# Fitting a minibinder to a helical surface of an inhibitor of growth protein

How do we cover a long helical surface where greasy side chains are interspersed with charged and polar ones? A binder has to bury the first kind without stranding the second. Our target is an inhibitor of growth protein N-terminal histone-binding domain-containing protein from rosids, and we start from a 63-residue minibinder with two helices and a flexible-looking tail.

Target sequence: MSFIDQFQADLEALPNILQKKYALMRDLDKSLQEIVRQNEQRCEQEIEDIKRGLRAENIRFSDEALDEQKHGIRIADEKVALAIQTYDLVDSHIQQLDQYLKMSDEELRRERENAATASPVPSPNSTTKSGRSNESGRGGRKNYSNMKRF

Starting binder: MSRAFRRLMRLVVTAFFGELPEDADPEAAFAAYVESLLAERRRLKRQLRRLFPDVADDFDDDD

Backbone model:
């Protein structure tokens, strides 16, 4: 299978992959919102219980409240990781395309130089000029791989 | 080449946010989204430390 055929197959699969990643991100966000709301209700109830004498005065909230806070942080971590994975997926496809096009331009340039020595009819300045570009002008991309460790 | 990257990133941003203005930079928009997720995580860690000060955590970015 040629690079172009494989790249086309990857691009055809990409919308479905992105839809699954988005659905997971939406589910993670809903889960985070729910755990935050649940934790707020728990903490409010624990304060009310102390005020009414139904719960012994404590120096901190319950272990259940702590577990909810930790769970929310784990969900936030998963959301960050998922966003970085999504960026890296797109970036990897474009890097493969860039490498292929760079090698292909080099080969076509060699072929044009060889054909020019065979004296074809000189090309007039073309009015339908092709925008051949050796732009390696992809801007710097952020490297997100280390951000999970914050 | 950067046009191809921007077009694919627009597909990502559209999947995650819906509409993106035609003149907006999709890579910058996604970067801002990632920053918002990091800010959310920092806020949650700060809250945990405030409510449970006896829990030993290293939050060097907790200000």
């Amino acid at each position: 299978m040629s690079f172009i055929d494989q790249f086309q197959a990857d691009l055809e699969a990409l919308p479905n992959i992105l839809q699954k990643k988005y659905a997971l991100m939406r589910d993670l966000d809903k889960s985070l919102q729910e755990i935050v709301r649940q934790n707020e209700q728990r903490c409010e109830q624990e304060i009310e219980d102390i005020k009414r004498g139904l719960r012994a005065e404590n120096i901190r909230f319950s272990d259940e409240a702590l577990d909810e806070q930790k769970h929310g942080i784990r969900i936030a971590d998963e959301k960050v990781a998922l966003a970085i994975q999504t960026y890296d997926l797109v970036d990897s496809h474009i890097q493969q395309l860039d490498q292929y096009l760079k090698m292909s331009d080099e080969e076509l340039r060699r072929e044009r130089e060889n054909a020019a020595t065979a004296s074809p009819v000189p090309s007039p300045n073309s009015t339908t000029k092709s925008g051949r570009s050796n732009e390696s002008g992809r801007g710097g991309r952020k490297n997100y791989s280390n951000m999970k460790r914050f | 080449m950067s046009r191809a990257f921007r077009r694919l990133m627009r597909l990502v941003v559209t999947a995650f946010f819906g509409e993106l203005p035609e003149d907006a930079d999709p890579e910058a928009a996604f970067a801002a989204y990632v920053e918002s997720l990091l800010a959310e995580r920092r806020r949650l860690k700060r809250q945990l430390r405030r409510l449970f000060p006896d829990v030993a955590d290293d939050f060097d970015d907790d200000d």

Every structure and binding outcome here comes from computation, with nothing measured. Each variant is compared with the baseline, the best design so far, and all mutations are in the binder.

## 1. L38P and F52T

With L38P and F52T, the binder is predicted to hold the target far more loosely. In the baseline, Leu38 meets the target's Val80 and Met147, while Phe52 nestles against its Arg60, Phe61, Ala65 and Leu66. The variant cannot be placed reliably, so we have no new contacts to read. Proline probably disrupts the second helix, and threonine offers little hydrophobic surface, but we cannot separate their effects.

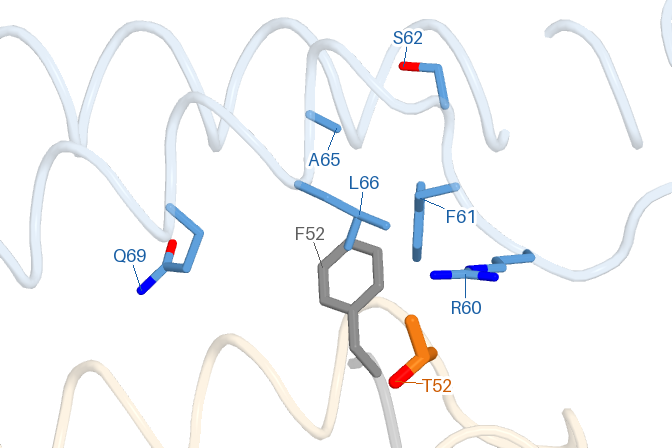
F52T near target Arg60, Phe61, Ala65 and Leu66, with the old side chain gray, the new one orange and target residues blue. Only one of the repeated predictions is pictured each time, with dashes for its possible hydrogen bonds; the text goes by what most predictions agree on, which may be fewer bonds.

## 2. E27D and Q47P

Per the model, E27D with Q47P severely impairs recognition. Position 27 only grazes the target, before and after. Gln47, however, hydrogen-bonds to target Gln69, and proline loses that bond and most of the contact. Lacking a backbone NH, proline fits poorly within a helix, which makes it the likelier culprit.

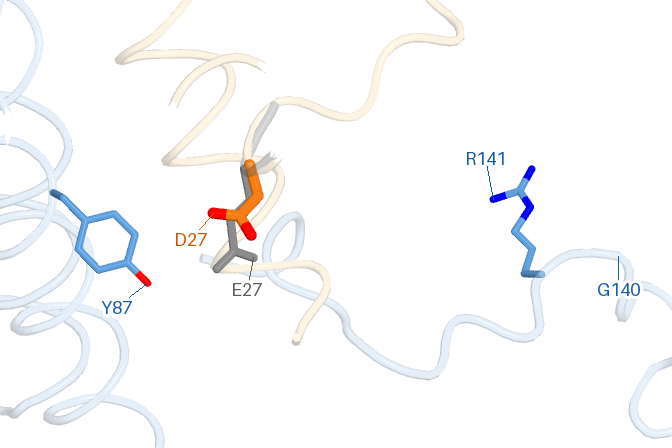
E27D beside target Tyr87, Gly140 and Arg141.

## 3. Q47R

Incorporating Q47R is expected to leave affinity about the same. Arginine keeps the hydrogen bond to target Gln69 and reaches target Asn39 as well. A long, helix-friendly polar residue evidently fits, though the extra bond brings no clear reward.

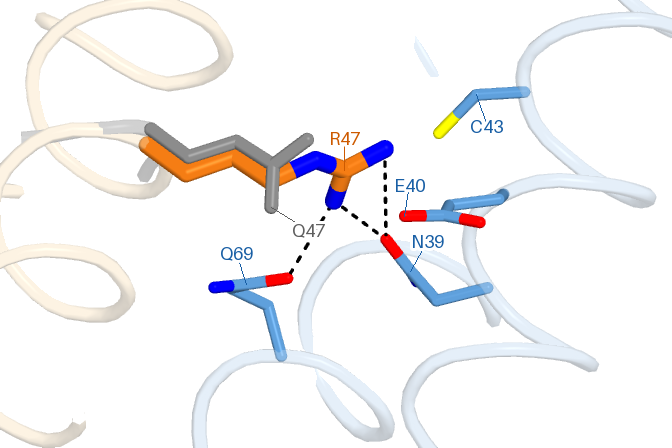
Q47R with target Asn39 and Gln69.

## 4. E40Q and D61E

The E40Q and D61E variant should, by prediction, bind about as well as the baseline. Binder Glu40 forms a salt bridge with target Lys79 but sits near the like charge of target Asp29. Glutamine removes the repulsion and trades the bridge for a hydrogen bond, so the effects may cancel. Binder position 61 makes no lasting contact either way.

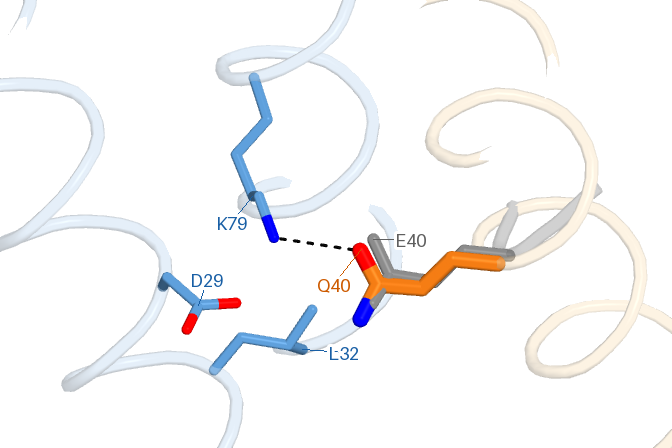
E40Q among target Asp29, Leu32 and Lys79.

## 5. F5W

If we introduce F5W, the computed verdict is essentially no change. In the first helix, both rings lie against target Tyr87, Val90, Asp91 and Ile94, although tryptophan gives up target Arg141. The larger ring fits but finds no new partner.

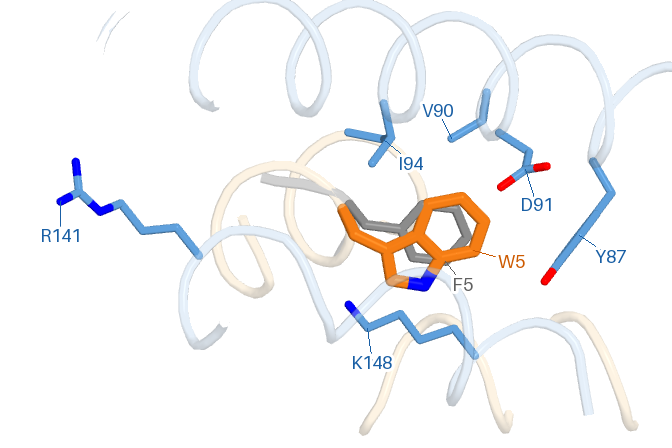
F5W against target Tyr87, Val90, Asp91 and Ile94.

## 6. L11I and L48W

Once L11I and L48W are in place, modelled binding is much weaker. Binder position 11 loses only a glancing contact with target Leu18. Leu48 sits among target Leu66, Gln69, Lys70 and Ile73; tryptophan lets go of Leu66 and Lys70 and hydrogen-bonds to target Asn39. The indole may be too bulky for that space, though this pair cannot establish it.

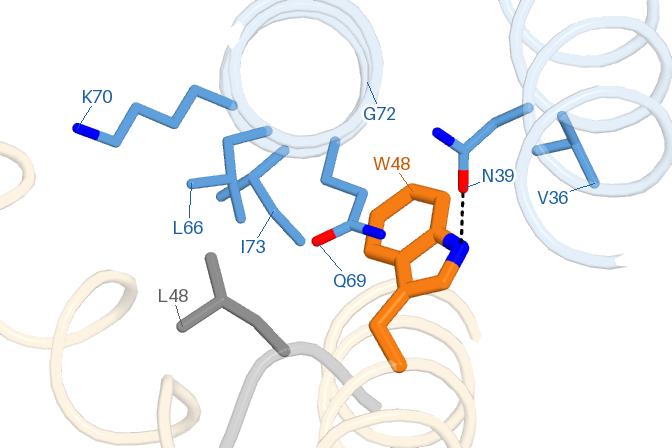
L48W near target Asn39, Leu66, Gln69, Lys70 and Ile73.

## 7. F16W and E27W

The model suggests that F16W with E27W leaves recognition intact. Trp16 retains phenylalanine's contacts with target Lys21, Tyr22, Met25 and Thr86, adding a hydrogen bond to the backbone of target Leu18. Trp27 settles against target Tyr87. Meanwhile binder Met1 and Met9 lose hydrophobic contacts, perhaps offsetting those gains.

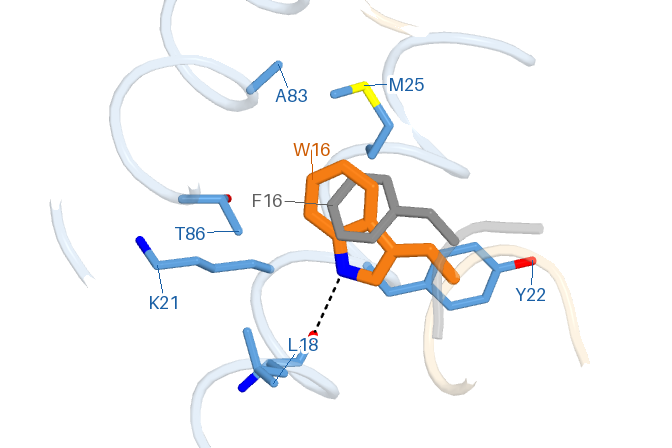
F16W with target Leu18, Lys21, Tyr22, Met25 and Thr86.

## 8. S2E and K45L

Adding S2E and K45L makes little difference to predicted affinity. Glu2 merely brushes target Ser136 and Gly137, which serine did not engage. Leu45 touches target Ile73 just as lysine did, suggesting that this contact needs a stretch of hydrocarbon more than a charge.

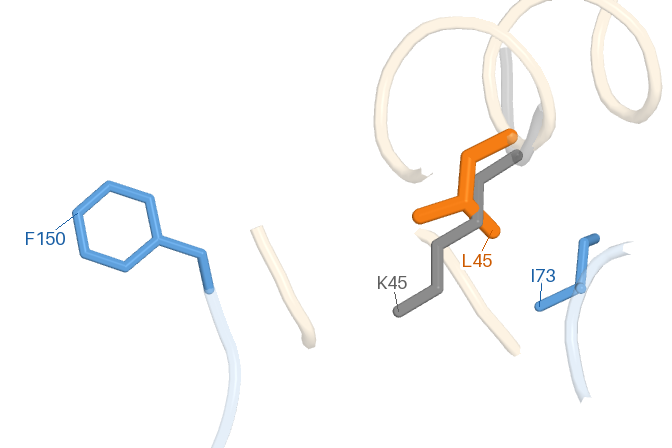
K45L beside target Ile73 and Phe150.

## 9. F16D and F30W

We expect the F16D and F30W variant to bind less tightly than the baseline. Trp30 preserves the contacts with target Ala83, Thr86 and Tyr87 and adds a hydrogen bond to the Ala83 backbone. Asp16 keeps only target Tyr22. Putting a small, charged group where an aromatic ring covered target Met25 is the more plausible source of the loss.

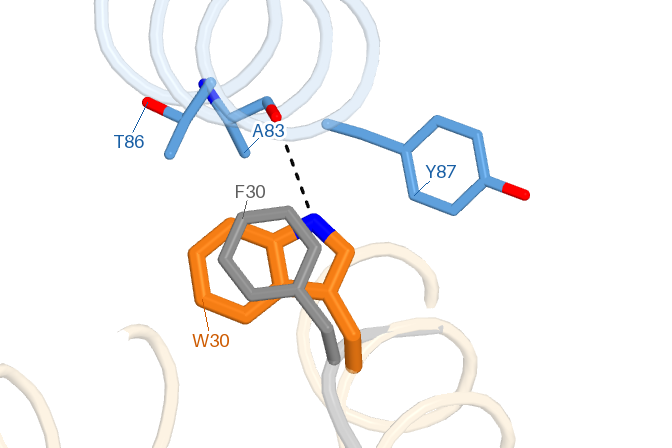
F30W against target Ala83, Thr86 and Tyr87.

## 10. R41Q and L44F

For R41Q with L44F, the predicted result is a draw. Gln41 replaces arginine's salt bridge to target Asp77 with a hydrogen bond and leaves target Ala76. Phe44 keeps target Leu32 and extends to target Val36. Either both changes are mild, or one compensates for the other.

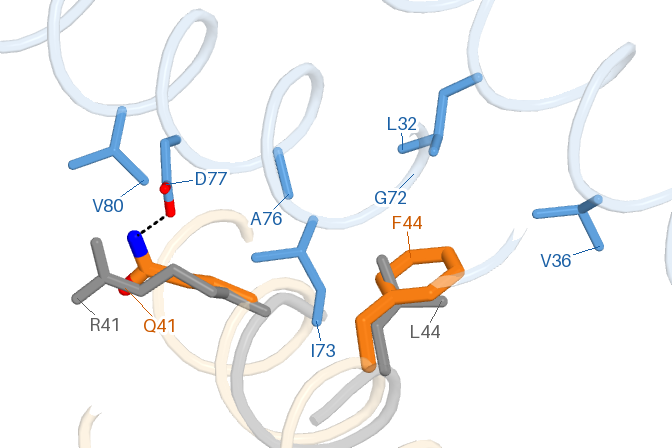
R41Q and L44F near target Leu32, Val36, Ala76 and Asp77.

## 11. F16W and F52L

Carrying F16W and F52L, the binder is modelled to bind much as before. Trp16 again hydrogen-bonds to the backbone of target Leu18. Leu52 retains only target Leu66, which binder Leu51 now also touches, and binder Asp54 loses its salt bridge to target Arg60. At least in this pairing, the ring at position 52 appears dispensable.

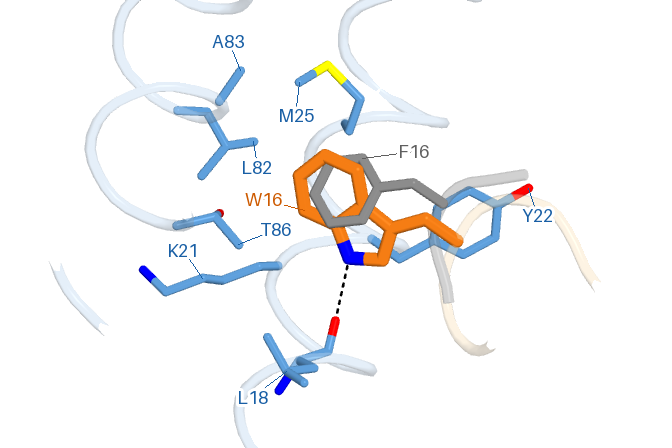
F16W beside target Leu18, Lys21, Tyr22, Met25 and Thr86.

## 12. A31L

According to the model, A31L enhances recognition. Alanine, in the second helix, touches only target Lys142. Leucine keeps that contact and reaches target Tyr87, which binder Glu27 now also rests against. We can infer that the longer hydrophobic side chain buries more of the tyrosine ring. This variant becomes our baseline.

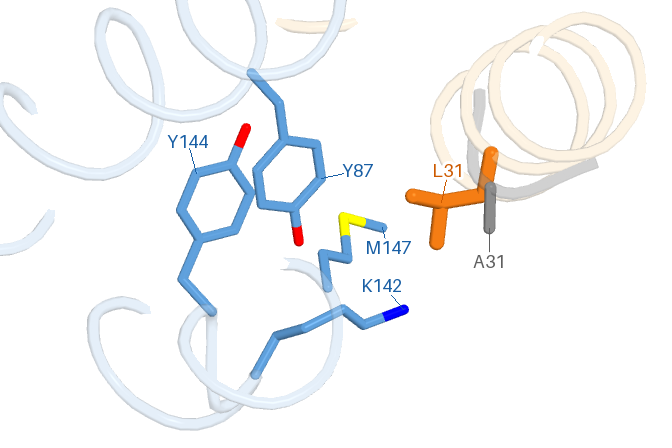
A31L with target Tyr87, Lys142 and Tyr144.

## 13. V12A and Q47I

Incorporating V12A and Q47I lowers predicted affinity. Valine spans target Leu18 and Thr86, whereas alanine reaches only Leu18, and binder Leu8 slips off target Val90. Ile47 still touches target Gln69 but cannot hydrogen-bond through its side chain. That bond also vanished in variant 10 without a net penalty, so I lean toward a gap at position 12 as the explanation. We keep the A31L baseline.

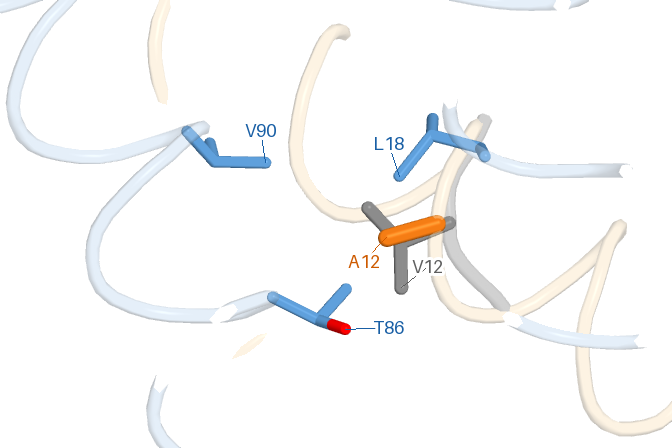
V12A near target Leu18, Thr86 and Val90.

## 14. A15I and L48I

The A15I and L48I variant is predicted to bind more tightly than the baseline. Ala15 hardly reaches the target, while isoleucine lies against its Leu18, Gln19 and Tyr22. In this baseline, Leu48 touches target Gln69 and Ile73; isoleucine also engages Leu66 and Lys70, and its backbone hydrogen-bonds to Gln69. Both sites look better filled, so we cannot divide the credit. Both mutations join A31L in the baseline.

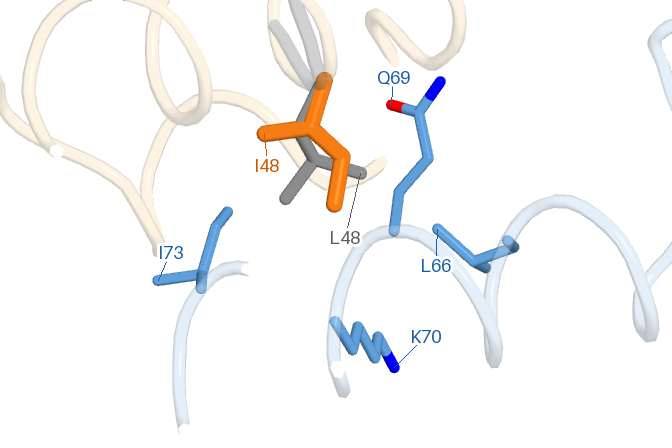
L48I among target Leu66, Gln69, Lys70 and Ile73.

## 15. V34I

With V34I introduced, computed binding is about level. The side chain exchanges target Tyr144 for target Ala83 and Ile84, and binder Leu31 also loses Tyr144. This looks like an even trade, and valine stays.

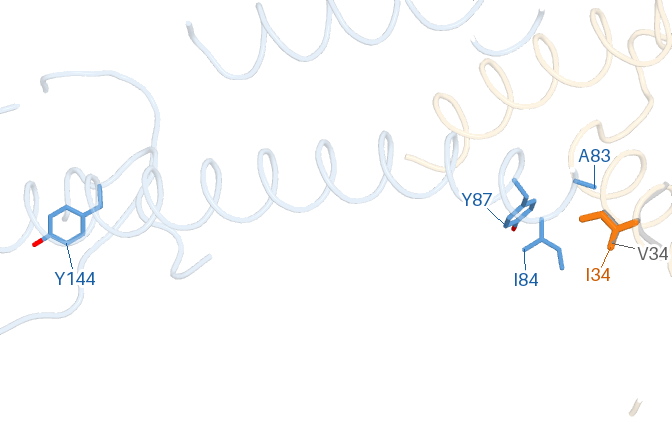
V34I between target Ala83, Ile84 and Tyr144.

## 16. M1Y and K45Y

Making M1Y and K45Y together weakens the modelled binding. Met1 lies against target Leu97, Asp98 and Leu101, but tyrosine finds no stable partner. Tyr45 keeps target Ile73 and hydrogen-bonds to target Asp77, while binder Ile48 loses its backbone bond to target Gln69. The cost could arise at either end of the interface.

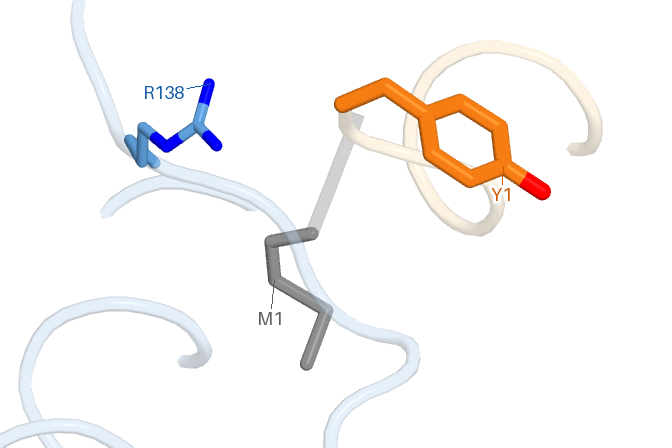
M1Y near target Arg138, with the old binder laid onto the new pose.

## 17. I48W

Per the model, I48W impairs recognition. As in variant 6, tryptophan keeps target Gln69 and Ile73 and bonds to target Asn39, but leaves Leu66 and Lys70. The backbone bond to Gln69 goes too. Here the mutation stands alone, supporting our inference that this site prefers a compact aliphatic side chain.

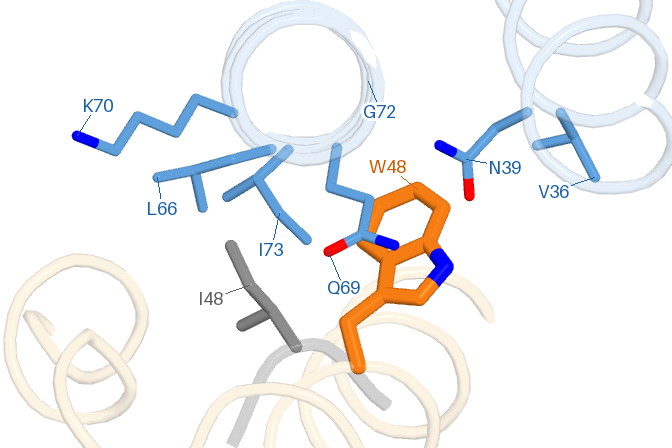
I48W near target Asn39, Leu66, Gln69, Lys70 and Ile73.

## What this target asks of a binder

Our best design is variant 14, carrying A15I, A31L and L48I, and it is predicted to bind far better than the starting design.

Final binder: MSRAFRRLMRLVVTIFFGELPEDADPEAAFLAYVESLLAERRRLKRQIRRLFPDVADDFDDDD

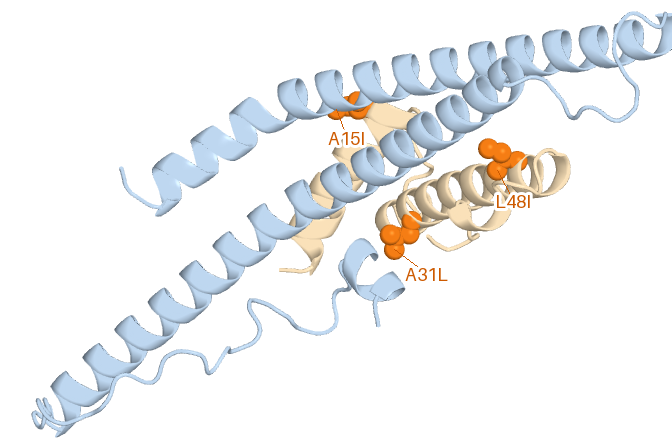
The final complex, with the target pale blue, the binder pale orange and the side chains that differ from the start as orange spheres.

The predictions favor an extended hydrophobic face. On the binder's first helix, Phe5, Leu8 and Met9 cover the area around target Val90, while Val12, Ile15 and Phe16 cover target Leu18, Tyr22 and Thr86. Positions 5 and 16 suit aromatic rings, including tryptophan. On the second helix, Phe30 and Leu31 meet target Tyr87, Leu37 and Leu38 meet target Val80, and Ile48 fits between target Leu66 and Ile73. The modelled gains come with medium-sized aliphatic residues: leucine at 31, and isoleucines at 15 and 48 together.

Polar positions appear more forgiving. Binder Glu40 and Arg41 pair with target Lys79 and Asp77, yet variants with glutamine at either hold their ground, and added hydrogen bonds do not reliably help.

The predictions argue most directly against tryptophan at 48. From paired mutations, they also caution against proline in the second helix, aspartate at 16, alanine at 12, and tyrosines at 1 and 45 together. What they favor is intact helices, with hydrophobic side chains sized to the spaces they fill.